A proline, its rigid ring set in a loop just ahead of a strand, was the landmark of this site on UPF0102 protein BF0706 from Bacteroides fragilis. Facing it was a 64-residue helical minibinder. All structures here were predicted, and all verdicts on binding were computed from them rather than measured.

Target: MAEHNLLGKAGEDAAVDYLERHDYVIRHRNWRKGHFELDIVAAKNGELIIVEVKTRSDTDFALPQDAVTPQKIRRTVIAADTYIKLFQIDEPVRFDIITVIGKTGNFRIEHIKEAFYPPLF

Starting binder: SKEEKEFLKEMEEWRDIALWFYRRNLRALKRRGDKEKIKKLDELFENYLSKMREIIINFFKERQ

Modelled complex:
Amino acid sequence: MAEHNLLGKAGEDAAVDYLERHDYVIRHRNWRKGHFELDIVAAKNGELIIVEVKTRSDTDFALPQDAVTPQKIRRTVIAADTYIKLFQIDEPVRFDIITVIGKTGNFRIEHIKEAFYPPLF
Amino acid sequence: SKEEKEFLKEMEEWRDIALWFYRRNLRALKRRGDKEKIKKLDELFENYLSKMREIIINFFKERQ
Repeated sequence: MAEHNLLGKAGEDAAVDYLERHDYVIRHRNWRKGHFELDIVAAKNGELIIVEVKTRSDTDFALPQDAVTPQKIRRTVIAADTYIKLFQIDEPVRFDIITVIGKTGNFRIEHIKEAFYPPLF
Repeated sequence: SKEEKEFLKEMEEWRDIALWFYRRNLRALKRRGDKEKIKKLDELFENYLSKMREIIINFFKERQ
């Protein structure tokens, strides 16, 4: 439990570092308002990018049923809509997933751009 | 049937999410006058709806 929480936090740090190294500007991390939360809100090339971060150890498998469900995406969309209205965002919006795989200090990054349109469609 | 109603409700939720995404981005791109990205957005949305239609058709075919 405690190590898993540290892995998740370290994984988010790795995701932020990855994004910054690829010229994304981080606007918010762990943004919360009421029940709504967004892992990372970034900007690049005039787009607002909502990034969900998943952390997994080397031994965890990414199964097809680990794909994003409508219910999960709906919560993220509502949170993003709230963020957009609050900050009066005028940019196109994109949803990305970053999966951080491995252990603290030895992470591999998988960046799925435009994950909002689930691949199972 | 109950299973069919749940399936169609889920498809409606996916459609609503896609429509929100489309309308949000269309408004932003129109404000910028970015015709090429609008064309790409239209294609992405049309492809999404086409895939959804195919999934719905196949769901009911397999149940016949």

The binder's first helix, which included positions 10 to 32, ran from the target helix bearing P70 and R74 to the loop bearing that proline, P92. Its second helix, including positions 44 to 55, met the target's tail from Y117 to F121. Each round tested swaps on the template, the best design so far.

In round 1, the binder bearing E to L at position 13, N to D at position 25 and R to N at position 31 was predicted to underperform the template. No reliable pose emerged. Binder N25 had hydrogen-bonded to the backbone of target V93, and R31 had paired with target D90, a salt bridge that neutral asparagine cannot make.

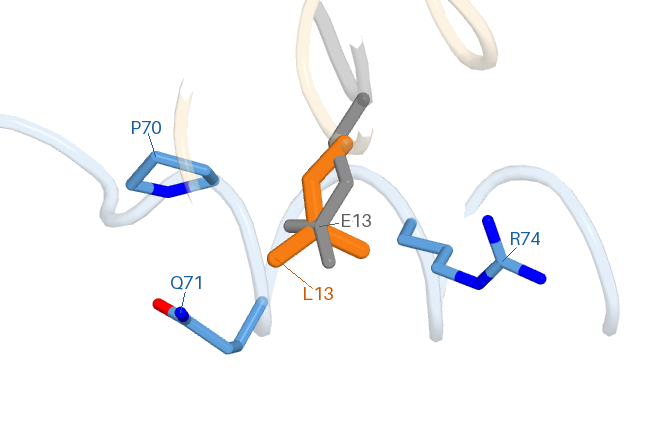
E to L at position 13 near target P70, Q71 and R74, with the old side chain gray, the new one orange and the target's residues blue. Only one of the repeated predictions is pictured each time, with dashes for its possible hydrogen bonds; only those that persist from model to model count as bonds in the text.

Round 2 swapped E to H at position 13, N to M at position 25 and R to L at position 31. Per the model, this probably lowered affinity sharply. The complex could not be placed with confidence. Greasy side chains at 25 and 31 plausibly forfeited the same polar bonds.

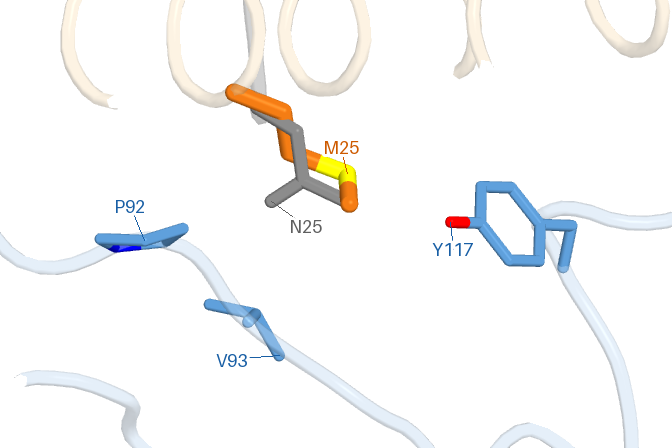
N to M at position 25 near target P92, V93 and Y117.

Round 3 combined I to L at position 17, N to G at position 25, L to N at position 44 and Y to Q at position 48. One would expect this variant to bind more weakly than the template. Its pose was uncertain. Binder L44 and Y48 had rested on target Y117, which smaller polar replacements might cover poorly.

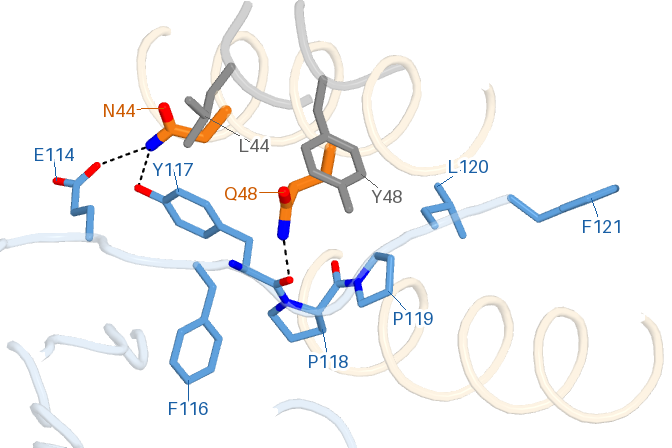
Y to Q at position 48 and L to N at position 44 near target Y117 and P118.

In round 4, the binder bearing F to Q at position 21 and L to R at position 44 was predicted to outperform the template, and replaced it. Binder F21 had lain against target F116 and Y117, whereas Q21 met F95 and F116. R44 kept leucine's contact with target Y117 and added a salt bridge to E114. Arginine's long stem and charged tip seemed suited to this aromatic and acidic pair.

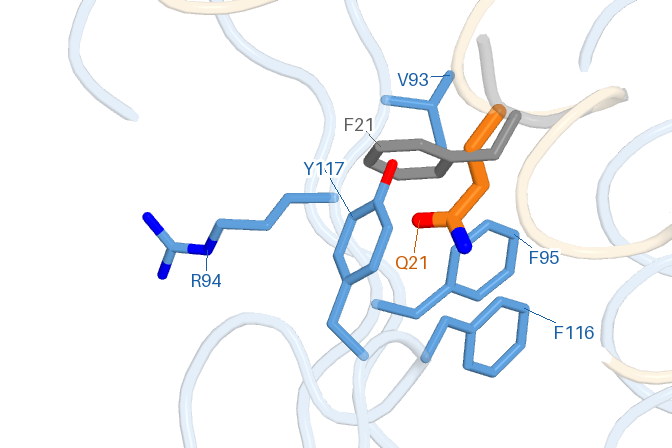
F to Q at position 21 near target F95, F116 and Y117.

Round 5 swapped R to A at position 24, N to D at position 25 and I to D at position 55. Per the model, affinity probably fell steeply. No dependable complex formed. Alanine could not reproduce binder R24's hydrogen bonds to the backbone of target I89 and E91, and a charge replaced the isoleucine resting on target F121.

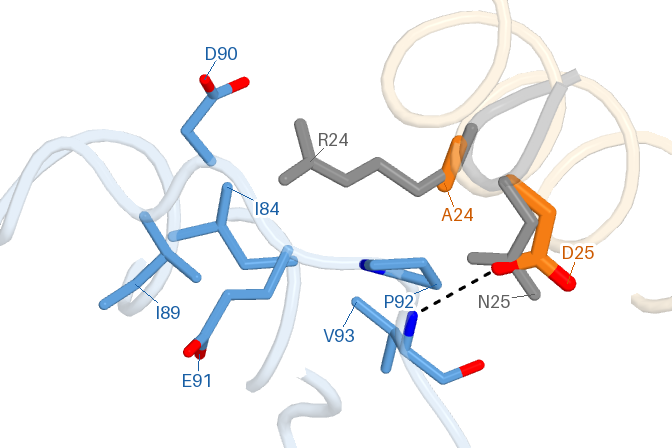
N to D at position 25 and R to A at position 24 near target I89, E91 and V93.

Round 6 brought E to D at position 13, D to E at position 16 and A to R at position 28. One would expect far weaker binding than the template's. With no trustworthy pose, the cause stayed open. Binder A28 had sat against target E91 and P92, and an arginine there may have crowded R24, one helical turn away.

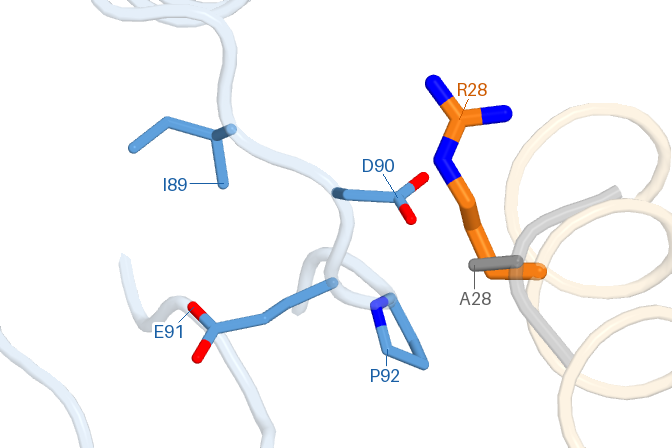
A to R at position 28 near target I89, D90, E91 and P92.

In round 7, the binder bearing E to D at position 10, E to D at position 13, L to Y at position 29 and M to L at position 52 was predicted to beat the template, and was carried forward. Binder D13 traded a hydrogen bond to target Q71 for a salt bridge with R74, which D16 now also paired with. Y29 stayed on target P92 while its hydroxyl reached E47. Positions 10 and 52 kept their partners, so the added polar bonds were a plausible source of the gain.

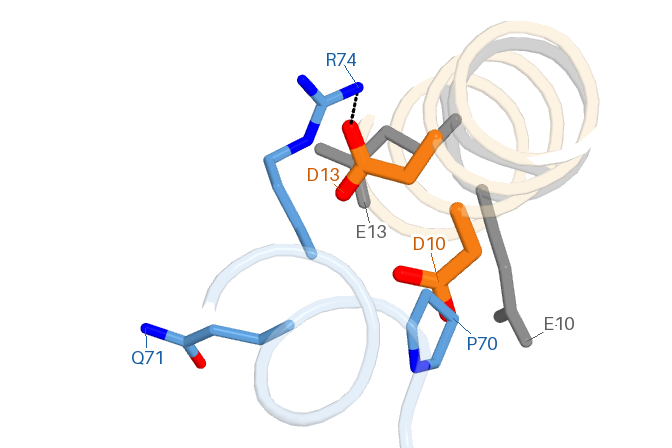
E to D at positions 13 and 10 near target P70, Q71 and R74.

Round 8 swapped A to T at position 28 and I to V at position 55. Per the model, this probably reduced affinity. Binder T28 touched target E91 as well as P92, and V55 grazed L120. However, binder R32 lost its hold on target P92 and the G46 backbone, perhaps disturbed by the branched threonine nearby.

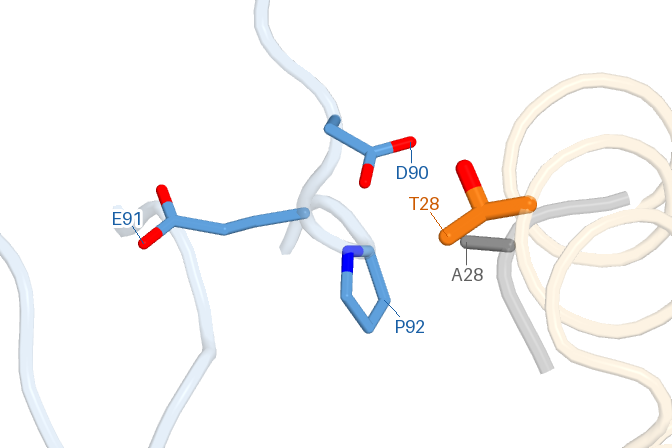
A to T at position 28 near target D90, E91 and P92.

Round 9 combined E to G at position 12, R to T at position 24 and R to K at position 31. One would expect tighter binding, and this became the template. Binder T24 gave up arginine's bonds to the target loop but still touched V93, and W20 gained target A80 and V93, possibly because it had more room. K31 formed a salt bridge with target D90, where R31 had lately bonded to the backbone. Position 12 had no steady partner.

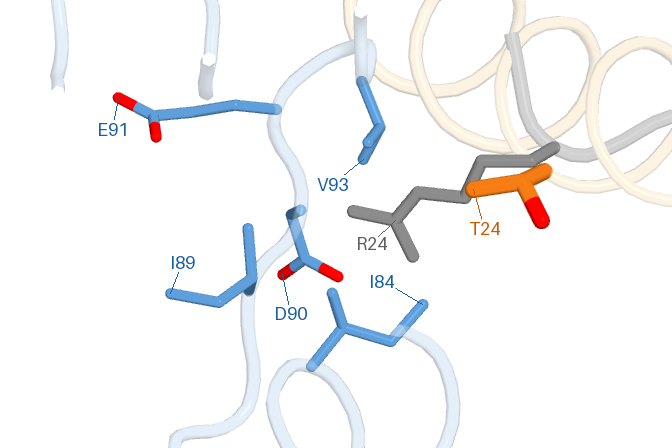
R to T at position 24 near target I89, E91 and V93.

In round 10, the binder bearing N to D at position 25, R to F at position 32, Y to Q at position 48 and I to L at position 55 was predicted to trail the template. Binder D25 kept asparagine's contacts, so the loss may have arisen elsewhere. F32 could not bond to the target's G46 backbone, Q48 only brushed Y117 and P118 where tyrosine had packed, and L55 slipped off L120 and F121.

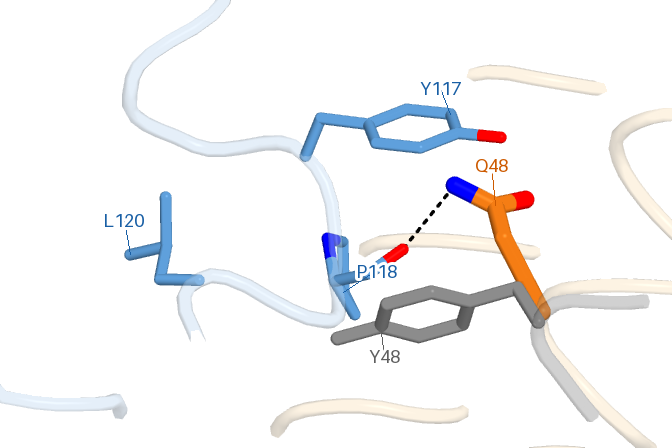
Y to Q at position 48 near target Y117, P118 and L120.

Round 11 swapped D to E at position 16, A to R at position 28 and I to T at position 55. Per the model, this probably raised affinity, and the swaps were kept. Binder R28 lay along target D90 to P92 and bonded to the backbone of I89 and E91, as R24 once had. That suggested why it fared differently in round 6, when R24 still held the spot. E16 touched target R74 without the earlier salt bridge, and T55 retained F121 but not L120.

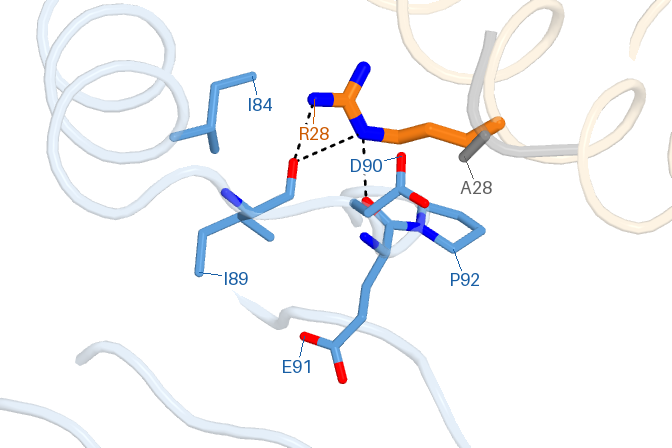
A to R at position 28 near target I89, D90, E91 and P92.

Round 12 brought W to L at position 14, R to M at position 28 and Y to L at position 29. One would expect much weaker binding. Binder M28 and L29 still packed on the target loop but lost the hydrogen bonds to its backbone and to E47, suggesting that packing alone was insufficient there. L14 kept target P70 while shedding I73, L120 and F121.

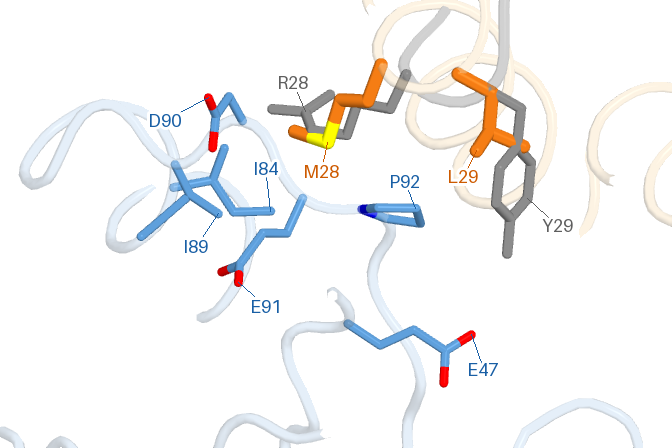
R to M at position 28 and Y to L at position 29 near target E47, I89, E91 and P92.

In round 13, the binder bearing N to S at position 25, K to Y at position 31 and R to A at position 32 was predicted to fall far below the template. Its placement was unreliable. The swaps removed positive charge beside the acidic loop, along with the side chains that had bonded to target V93, D90 and G46.

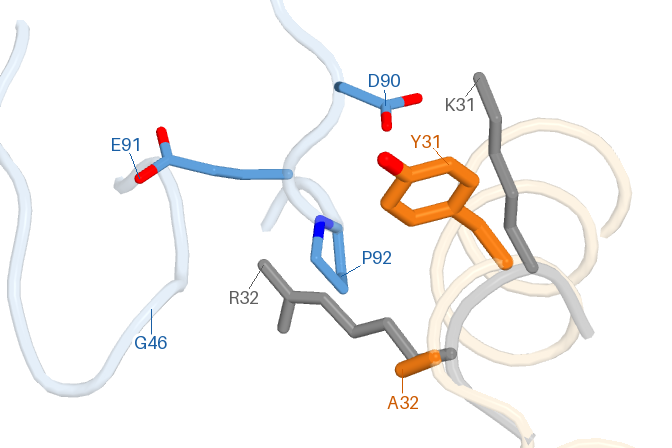
R to A at position 32 and K to Y at position 31, laid onto the template's pose near target G46, D90 and P92.

Round 14 swapped K to E at position 5, Y to L at position 29 and R to L at position 44. Per the model, affinity probably dropped. Position 5 made no steady contact. The leucines preserved packing on target P92 and Y117 but lost the bonds to E47 and E114, again pointing to the value of polar tips.

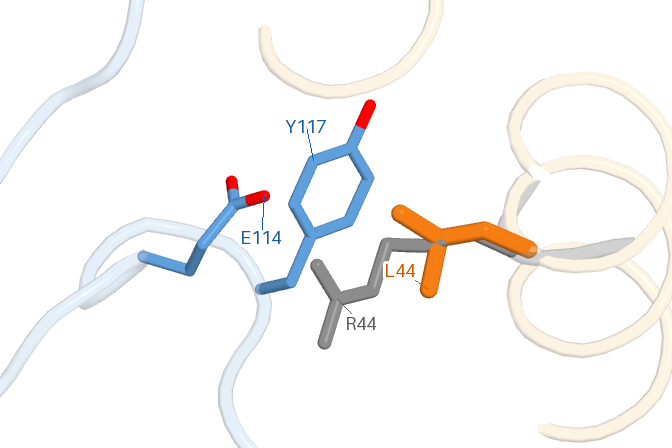
R to L at position 44 near target E114 and Y117.

Round 15 combined D to F at position 10, N to L at position 25 and R to Y at position 28. One would expect a far looser hold on the target. No convincing pose appeared. The outgoing side chains had hydrogen-bonded to target Q71 and the backbone of I89, E91 and V93, and their greasier replacements were unlikely to do the same.

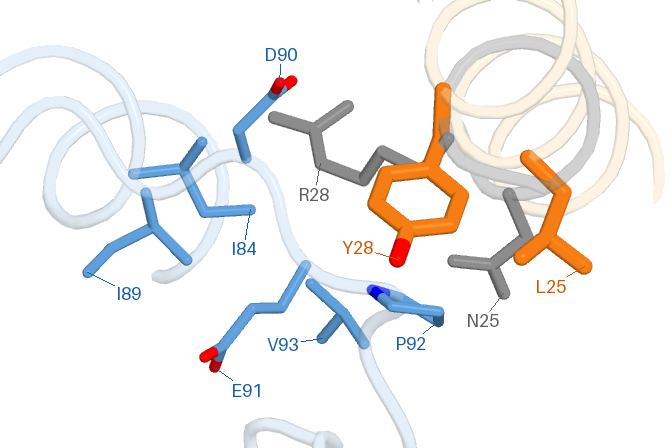
R to Y at position 28 and N to L at position 25 near target I89, E91, P92 and V93.

In round 16, the binder bearing D to K at position 13, Q to V at position 21 and R to W at position 32 was predicted to do much worse than the template. Its binding mode was unresolved. Lysine near target R74 risked repulsion, valine lacked the amide with which Q21 had come to bond to the target's F116 backbone, and tryptophan displaced the arginine serving G46.

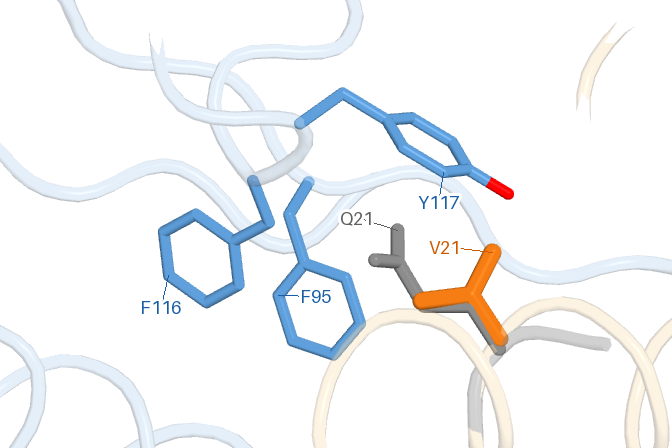
Q to V at position 21 near target F95, F116 and Y117.

Round 17 swapped W to L at position 14, I to A at position 17 and S to G at position 50. Per the model, this probably boosted affinity, giving a new template. Binder L14 sat between target P70 and P118, A17 barely reached the helix that isoleucine had packed against, and G50 had no steady partner. Trimming bulk may have let the binder settle differently, since Y48 gained a bond to the target's P118 backbone. L14 had also appeared in round 12, so its own contribution remained unclear.

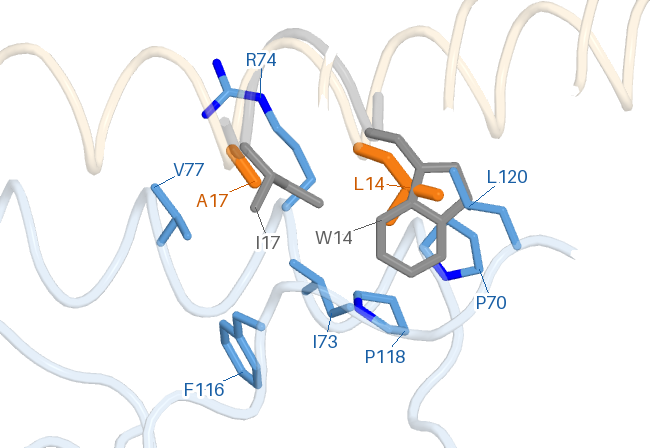
W to L at position 14 and I to A at position 17 near target P70, I73, R74 and P118.

Round 18 brought D to E at position 13, L to V at position 14 and R to A at position 44. One would expect markedly weaker binding. The pose shifted: binder E13 only skimmed target P70 and R74, V14 left P70 and P118, and A44 lost the salt bridge to E114. Valine was perhaps too short to span the two prolines.

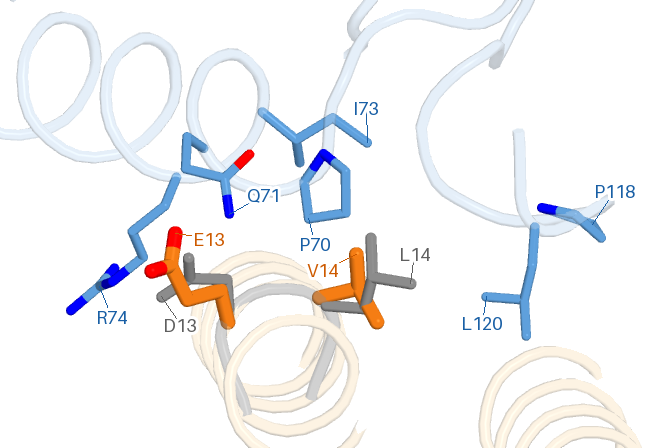
L to V at position 14 and D to E at position 13 near target P70, R74 and P118.

In round 19, the binder bearing E to A at position 16, N to R at position 25 and T to F at position 55 was predicted to underperform the template by a wide margin. No firm pose was found. The outgoing residues had touched target R74, P92 and L120, and arginine may have been too long for asparagine's place against the V93 backbone.

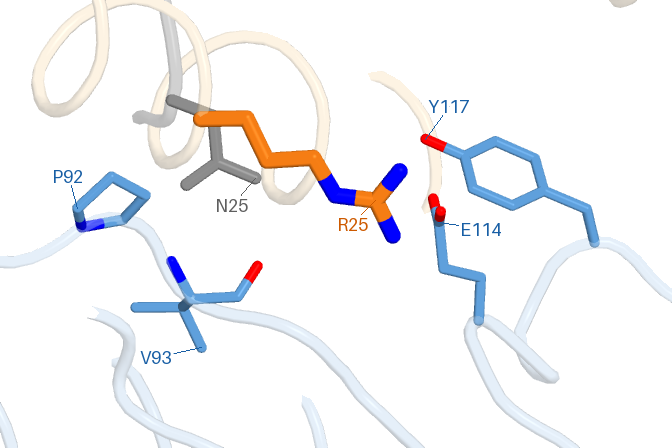
N to R at position 25, laid onto the template's pose near target P92 and V93.

The best design overall came from round 17 and accumulated the swaps of rounds 4, 7, 9, 11 and 17. It had a confidently modelled interface and was predicted to bind far better than the starting binder.

Final binder: SKEEKEFLKDMGDLREAALWQYRTNLRRYKKRGDKEKIKKLDERFENYLGKLRETIINFFKERQ

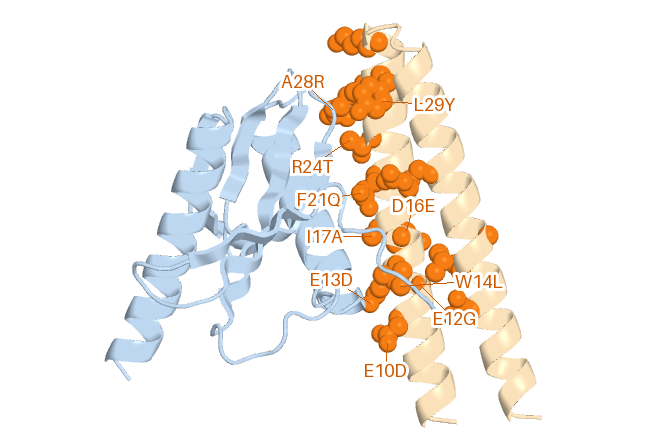
The whole final complex, with the target pale blue, the binder pale orange and the side chains that differ from the start as orange spheres.

Because swaps always came in groups, the lessons for single positions remained inferences. Around target P92, the predictions favored side chains that both packed and hydrogen-bonded: binder N25 to the V93 backbone, R28 to the I89 and E91 backbone, Y29 to E47 and R32 to the G46 backbone. They also favored positive charges at binder positions 31 and 44, facing target D90 and E114, and acidic residues at 10, 13 and 16 near target P70 and R74.

Binder W20, never swapped, supplied a large aromatic anchor among target V77, A80, I84, V93 and F95, with a hydrogen bond to D81. Along the target's tail, the predictions favored an amide at binder position 21, tyrosine at 48 and leucine paired with alanine at 14 and 17. They disfavored designs that replaced N25, placed arginines at both 24 and 28, or traded the polar tips at 21, 28, 29, 32 and 44 for purely greasy side chains.